The target is a DUF4183 domain-containing protein from Bacillales.

Target sequence: MRSNDYSKHSFCTNKCSCCRCHGQICPPIWLIDFLEEIQKSKNSPLKVETFQYYTISDGEKKVYTDDDELLYYGKVGIKDPNDISFTNLFINGILQPPAIFSFQKGILTLNSIDPPLEGTPIIVQFIKIVN

Starting antibody Fv, with VH and VL each numbered sequentially: VH: QVQLVQSGAEVKKPGSSVKVSCKASGYTFTDYSINWVRQAPGQGLEWMGEILASEDKTYYNEKFKAKATITADKSTSTAYMELSSLRSEDTAVYYCARTDLRNITSFAYWGQGTTVTVSS VL: DIQMTQSPSSLSASVGDRVTITCRASQDIKKILNWYQQKPGKAPKLLIYYASKLESGVPSRFSGSGSGTDFTFTISSLQPEDIATYFCQQQYKRPATFGGGTKVEIK

A model of the two together, with the target as the first chain:
Amino acid sequence: MRSNDYSKHSFCTNKCSCCRCHGQICPPIWLIDFLEEIQKSKNSPLKVETFQYYTISDGEKKVYTDDDELLYYGKVGIKDPNDISFTNLFINGILQPPAIFSFQKGILTLNSIDPPLEGTPIIVQFIKIVN
Amino acid sequence: QVQLVQSGAEVKKPGSSVKVSCKASGYTFTDYSINWVRQAPGQGLEWMGEILASEDKTYYNEKFKAKATITADKSTSTAYMELSSLRSEDTAVYYCARTDLRNITSFAYWGQGTTVTVSS
Amino acid sequence: DIQMTQSPSSLSASVGDRVTITCRASQDIKKILNWYQQKPGKAPKLLIYYASKLESGVPSRFSGSGSGTDFTFTISSLQPEDIATYFCQQQYKRPATFGGGTKVEIK
């Protein structure tokens, strides 16, 4: 729930002024009702799709491709950044700062000075917000 | 600390069914899949399938897909495997197993095994 | 499915001997290869994972090596308590598959 509805009404600042966003004329009631229904729909929890790419560090490389994927947990591939909302990288189960990695479709690059120790699990979680 | 405790030995007639249980303790049951592995007398080990209870997802070895049904009960932290239409070649020890936190590619924890004997 | 071919099927050695077991995968499994010990009437016990990493509490006389398709398991100095059957296993791709096992006995 938004705790500051009055302060967050940047479009309309009190009960008489949906028009305040544009200053002059209130829309017909049926249109206001329709827009409020759309607003309520946007306040429902959003659904997400989650994709997880799993690999294991060899102790040497910092560039991972779709061919490096541990297939036991599925074949997901490294997603295109333009197709997803945000990404979490886990090394040995520990969430990494965004500066530690970058990716493009089919390629994950670790930006750390040293690679993870050999045998360390690396998991990339791609999260796509839908609807 | 992590324990997998299985149900006791079963002797069954051909054509019947059996349901083997695997009760997990010492960890959060929904964080790890439970795997089933069989070992026929004098033979090697065969992976049968697994269940991840948090998502109610099961994966089967195609060889056993028509034979086995794998389920779980989150409230009792127990996985089950039901074997249907039992035949003499289903005589085996059946194990449940789980991966380790440090290593997601091996079975670090095993139940004690459940012997199922199918004879007329 | 990835087939795991393990050899020998059995061996006998004296206490203190070096024992070597091999495992071959039908396709590249990187280093996702495990070794288990199984004593009669007991569940398998994990000894080695990721081809060469020693599981916690496992004596250092056990070791593993290899990558790709060819893997080796070694007991540097066989002890009486090492009488068991040893299995390799891949978990690179479902279904997980096991080698046929190697029965190790003391002469």

All structures and binding effects here are computed, not measured.

Predicted affinity for the target after VL Y92N is greatly reduced. In the starting design, Tyr92 of CDR-L3 lies against the target's loop residues Leu70 and Leu71, and its backbone hydrogen-bonds to the backbone of Leu71 and Tyr72. With Asn, the model cannot place the antibody reliably. A small polar amide probably covers the leucines poorly. The starting design remains the running best.

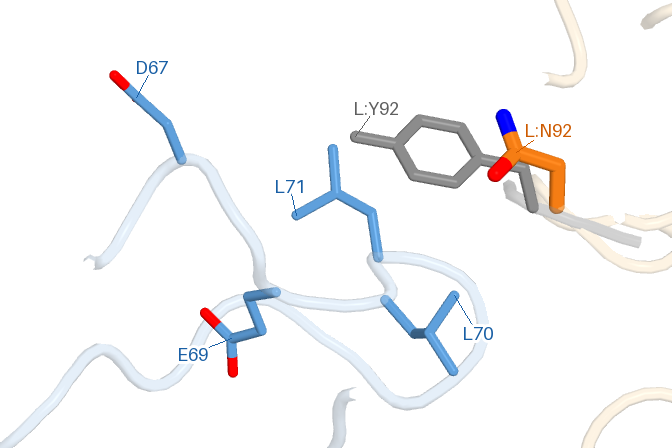
VL Y92N beside target Asp67, Glu69, Leu70 and Leu71, with the old side chain gray, the new one orange and the target's residues blue. The close-ups each come from a single predicted structure, whose polar contacts are dashed; the text counts only contacts that most of the models share.

For the VL Y92W mutant, computed affinity goes down. Trp keeps an aromatic face for target Leu70 and Leu71, which may be why it costs less than Asn, but its binding geometry is also uncertain. The larger ring system may be hard to fit while keeping the backbone paired with the target loop.

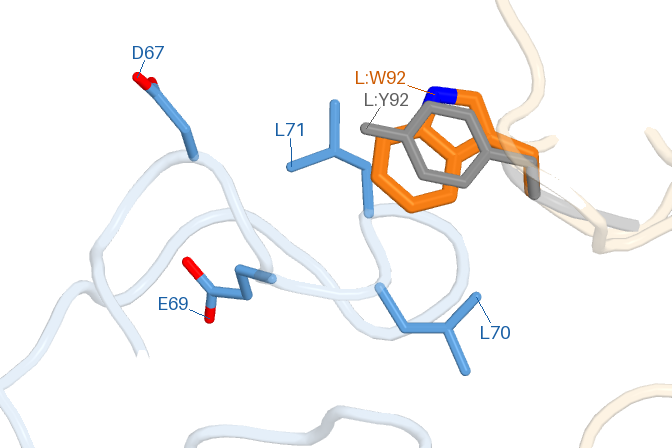
VL Y92W with target Asp67, Glu69, Leu70 and Leu71.

Swapping in VH I104V and VL Y50N together is predicted to make the antibody a weaker binder. Ile104, in CDR-H3, rests on target Tyr73 and Pro121 and hydrogen-bonds to Tyr73 through its backbone. Tyr50, in CDR-L2, covers target Ile56, Glu118 and Gly119 and hydrogen-bonds to the backbone of Ser57. No dependable complex emerges for the mutant. Both swaps remove nonpolar surface, a plausible cause, but their effects cannot be separated.

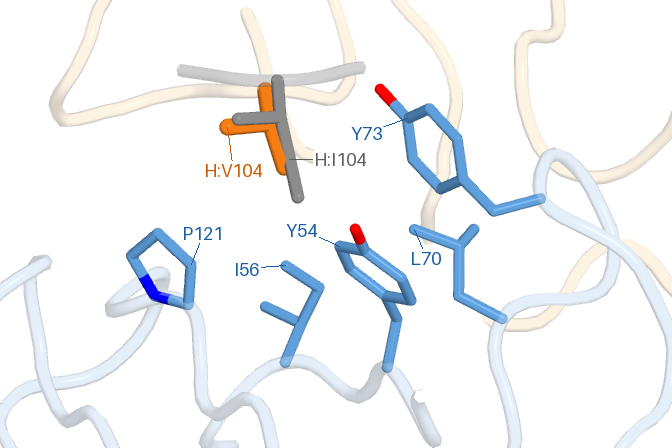
VH I104V with target Tyr54, Ile56, Leu70, Tyr73 and Pro121.

Modelled affinity after VL Y92G falls sharply. Gly could in principle make the same backbone hydrogen bonds as Tyr, yet the complex is no longer well defined. Losing the ring leaves nothing to cover target Leu70 and Leu71, and the added flexibility may loosen CDR-L3.

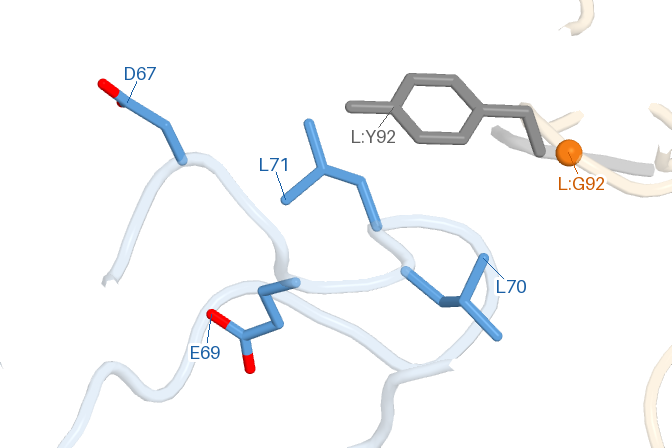
VL Y92G near target Asp67, Glu69, Leu70 and Leu71.

The VL Y92R mutant comes out far lower in predicted affinity, with no settled position on the target. The target's Asp67, Asp68 and Glu69 are nearby, so a positive charge might seem attractive. Tyr92 packs on the leucines, however, and a flexible, charged chain is probably a poor substitute for a ring there.

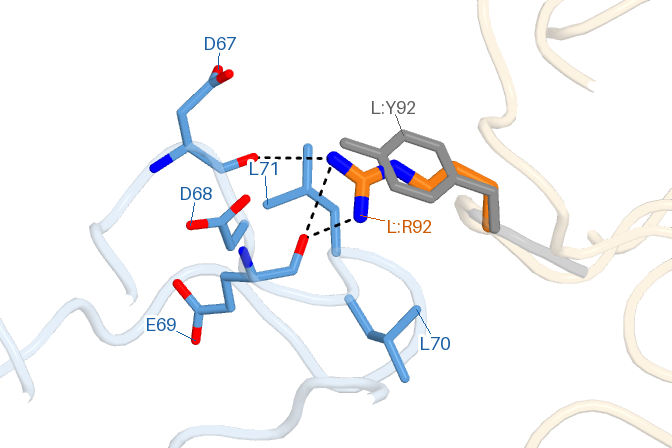
VL Y92R with target Asp67, Asp68, Glu69, Leu70 and Leu71.

Swapping in VL Y92I is expected to leave a much weaker binder, and again the docking is uncertain. Ile is nonpolar, like the target leucines it would face, so hydrophobicity alone appears insufficient. Across these swaps, the position seems to need a flat aromatic side chain of about the size of Tyr.

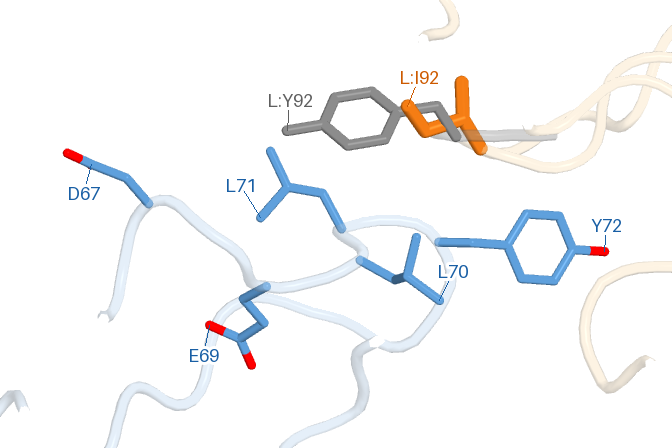
VL Y92I beside target Asp67, Glu69, Leu70, Leu71 and Tyr72.

Predicted affinity after VH I104F is greatly reduced. The packing of Ile104 on target Tyr73 and Pro121, and its backbone hydrogen bond, give way to an unresolved binding mode. Phe is longer and more rigid, and may not fit a space suited to a compact, branched side chain.

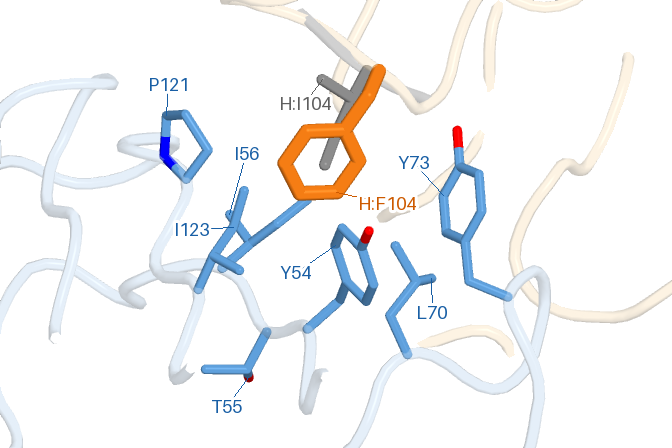
VH I104F among target Tyr54, Thr55, Ile56, Leu70, Tyr73, Pro121 and Ile123.

With VL K53R, computed affinity is down. Lys53, in CDR-L2, hydrogen-bonds to the backbone of target Glu118 and lies against Gly119. Arg keeps the charge, but the model offers no trustworthy arrangement for it. Its broad guanidinium group may suit this backbone contact less well than the small amine of Lys.

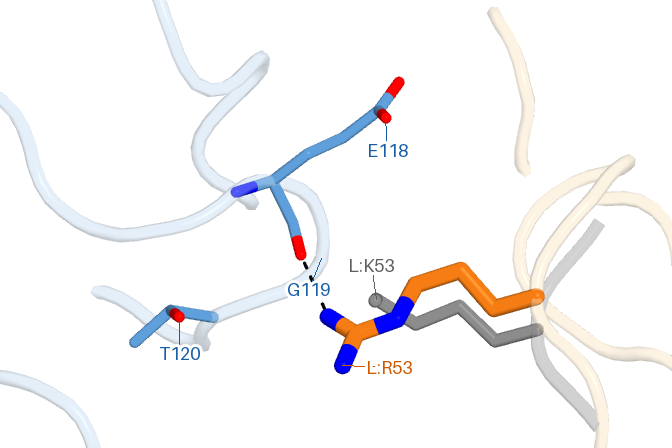
VL K53R with target Glu118, Gly119 and Thr120.

Swapping in VL I32L is predicted to weaken binding greatly. Ile32, in CDR-L1, sits against target Leu70, and with Leu the antibody cannot be positioned with confidence. The two side chains differ only in branching, so local shape may matter, but the contacts do not explain a loss this large.

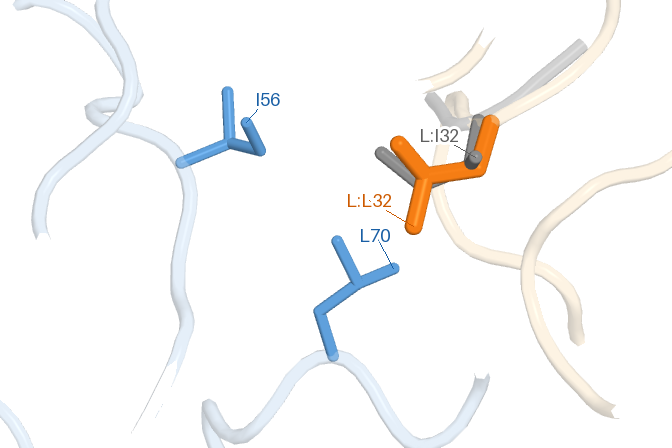
VL I32L next to target Ile56 and Leu70.

Modelled affinity after VH F107M combined with VL Y92N is much lower. Phe107, in CDR-H3, has no persistent contact with the target, while the VL swap again takes the ring off target Leu70 and Leu71. The complex is poorly determined. Y92N alone already causes a large loss, so all this shows about Met107 is that it offers no rescue. The starting design is still the running best.

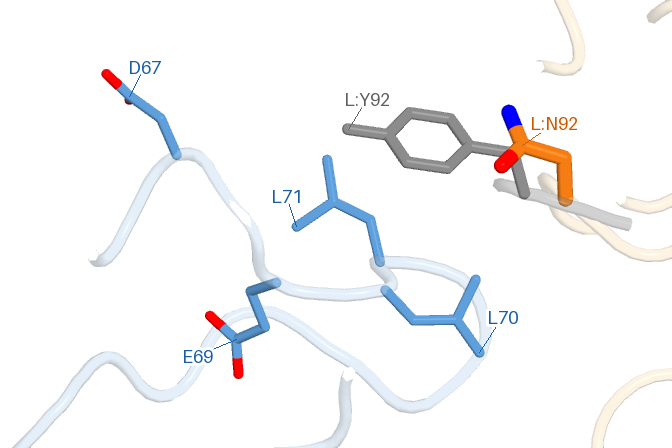
VL Y92N with target Asp67, Glu69, Leu70 and Leu71.

For the mutant carrying VH R102S and VL Y50F, predicted affinity goes up. Arg102, in CDR-H3, only grazes target Pro121, and Ser likewise just brushes Asn92, Gly119 and Pro121. Phe50 loses the hydrogen bond to the backbone of target Ser57 but keeps the packing on Ile56, Glu118 and Gly119, while VH Thr105 gains contact with Ile56. The ring at VL 50 thus seems to matter more than its hydroxyl, and a smaller residue at VH 102 may let CDR-H3 settle closer. Neither swap can be credited alone, and both enter the new running best.

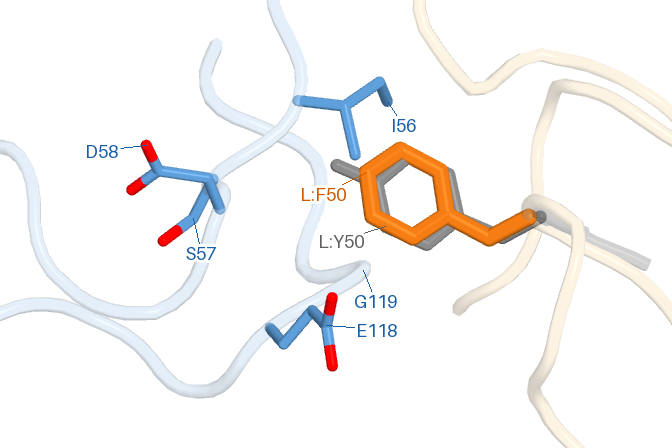
VL Y50F with target Ile56, Ser57, Asp58, Glu118 and Gly119.

Swapping VL I32Y into that design is predicted to give a stronger binder. Ile32 by now touches both Ile56 and Leu70 of the target. Tyr keeps those contacts and adds a hydrogen bond to the backbone of Ile56, in a target strand. The gain plausibly comes from combining nonpolar packing with a polar anchor, which neither Ile nor Leu can do through its side chain. This mutant becomes the running best.

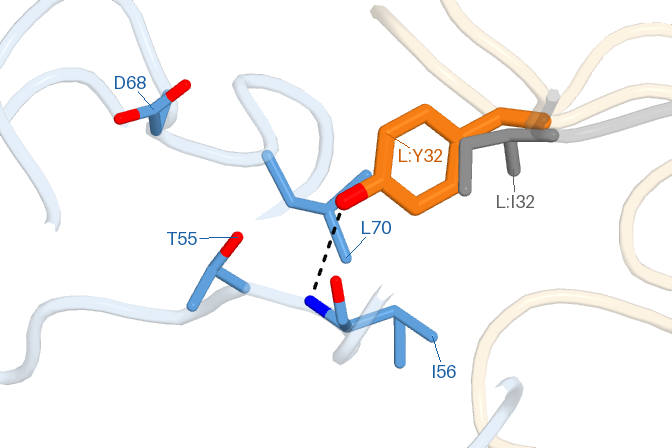
VL I32Y with target Thr55, Ile56, Asp68 and Leu70.

Computed affinity after VL Y32K drops steeply, and no clear binding geometry remains. Lys can donate hydrogen bonds, but it lacks the ring that lies against target Ile56 and Leu70, and it probably brings a charge into a largely nonpolar contact. The running best keeps Tyr32.

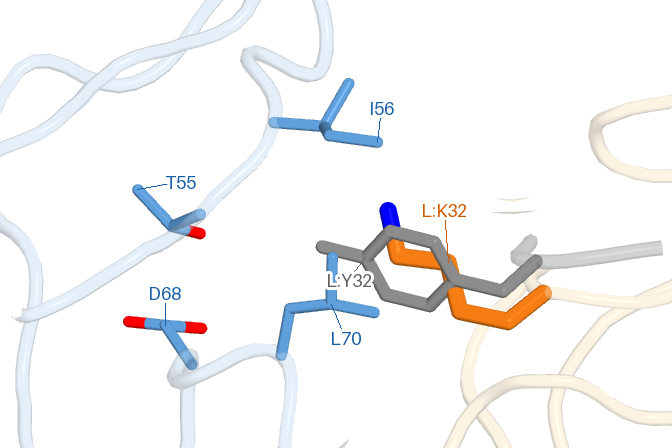
VL Y32K beside target Thr55, Ile56, Asp68 and Leu70.

The VL Q91M mutant is up in predicted affinity. This CDR-L3 position packs against target Tyr72 both before and after the swap, so no new partner accounts for the gain. Gln makes no hydrogen bond to the target, and the similarly sized, nonpolar Met is probably easier to bury against an aromatic ring. Met91 joins the running best.

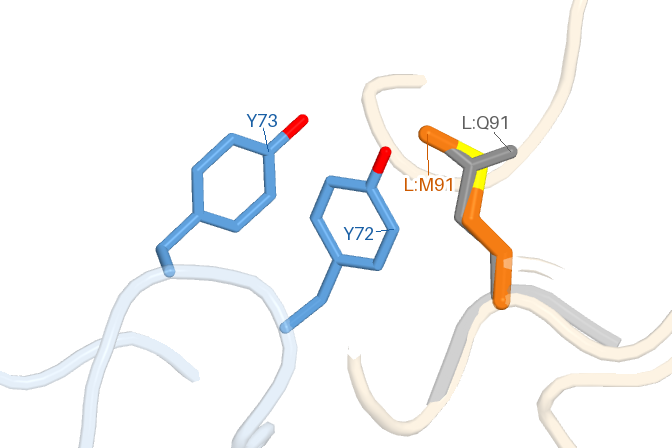
VL Q91M with target Tyr72 and Tyr73.

Swapping in VL R94K is expected to leave an about equally good binder. Like Arg, Lys at this CDR-L3 position packs on target Tyr72 and hydrogen-bonds to its backbone, suggesting that either long basic side chain can serve. VH Glu50 loses its hydrogen bond and packing with Tyr72, without a clear predicted cost. The running best retains Arg94.

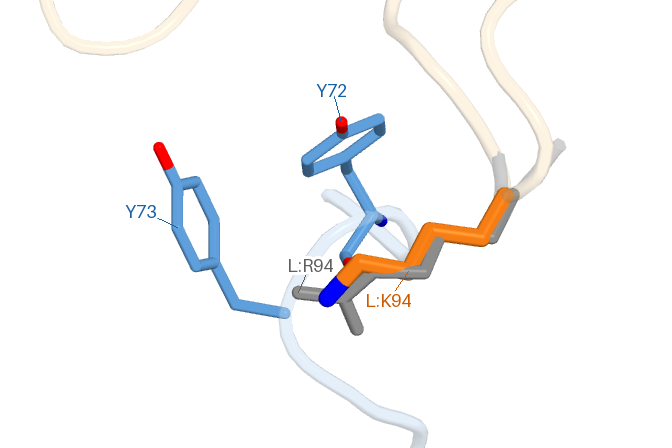
VL R94K near target Tyr72 and Tyr73.

The best design overall carries VH R102S with VL I32Y, Y50F and Q91M. It is predicted to bind far better than the start, with a confidently modelled interface.

Final sequence: VH: QVQLVQSGAEVKKPGSSVKVSCKASGYTFTDYSINWVRQAPGQGLEWMGEILASEDKTYYNEKFKAKATITADKSTSTAYMELSSLRSEDTAVYYCARTDLSNITSFAYWGQGTTVTVSS VL: DIQMTQSPSSLSASVGDRVTITCRASQDIKKYLNWYQQKPGKAPKLLIYFASKLESGVPSRFSGSGSGTDFTFTISSLQPEDIATYFCQQMYKRPATFGGGTKVEIK

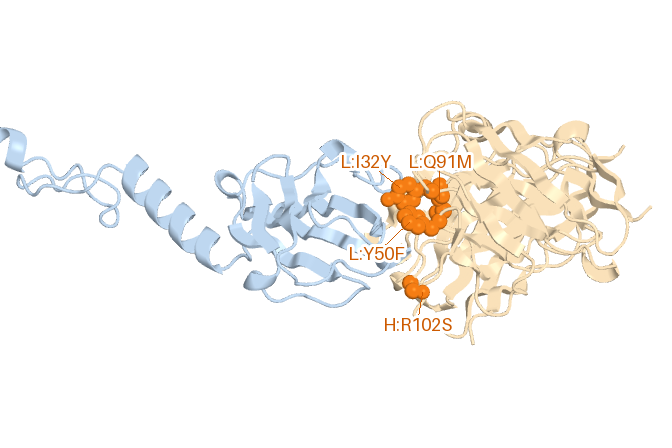
The whole final complex, with the target pale blue, the antibody pale orange and the side chains that differ from the start shown as orange spheres.

The predictions favor a binder that holds the target loop from Leu70 to Tyr73 along with the neighboring surface around Ile56, Glu118, Gly119 and Pro121. On the loop, they favor Tyr at VL 92, covering the leucines and pairing backbone to backbone, with VL Lys93 also against Leu71. Target Tyr72 is served by nonpolar Met at VL 91, Arg or Lys at VL 94 and, in the final design, VH Glu50. Compact Ile at VH 104 packs on target Tyr54, Ile56, Tyr73 and Pro121, while VH Thr105 meets Ile56 and Leu70.

Around target Ile56, the predictions favor aromatic rings: Tyr at VL 32, which also hydrogen-bonds to the backbone, and Phe at VL 50, tested only together with Ser at VH 102. At target Glu118, the final design keeps a salt bridge from VL Lys31 and a backbone hydrogen bond from VL Lys53.

The predictions argue against replacing VL Tyr92, especially with a nonaromatic residue, and against Phe at VH 104, Leu or Lys at VL 32, Arg at VL 53, and shrinking VH 104 and VL 50 together. Similar chemistry is no guarantee on this surface, where even Ile to Leu or Lys to Arg can lower predicted affinity.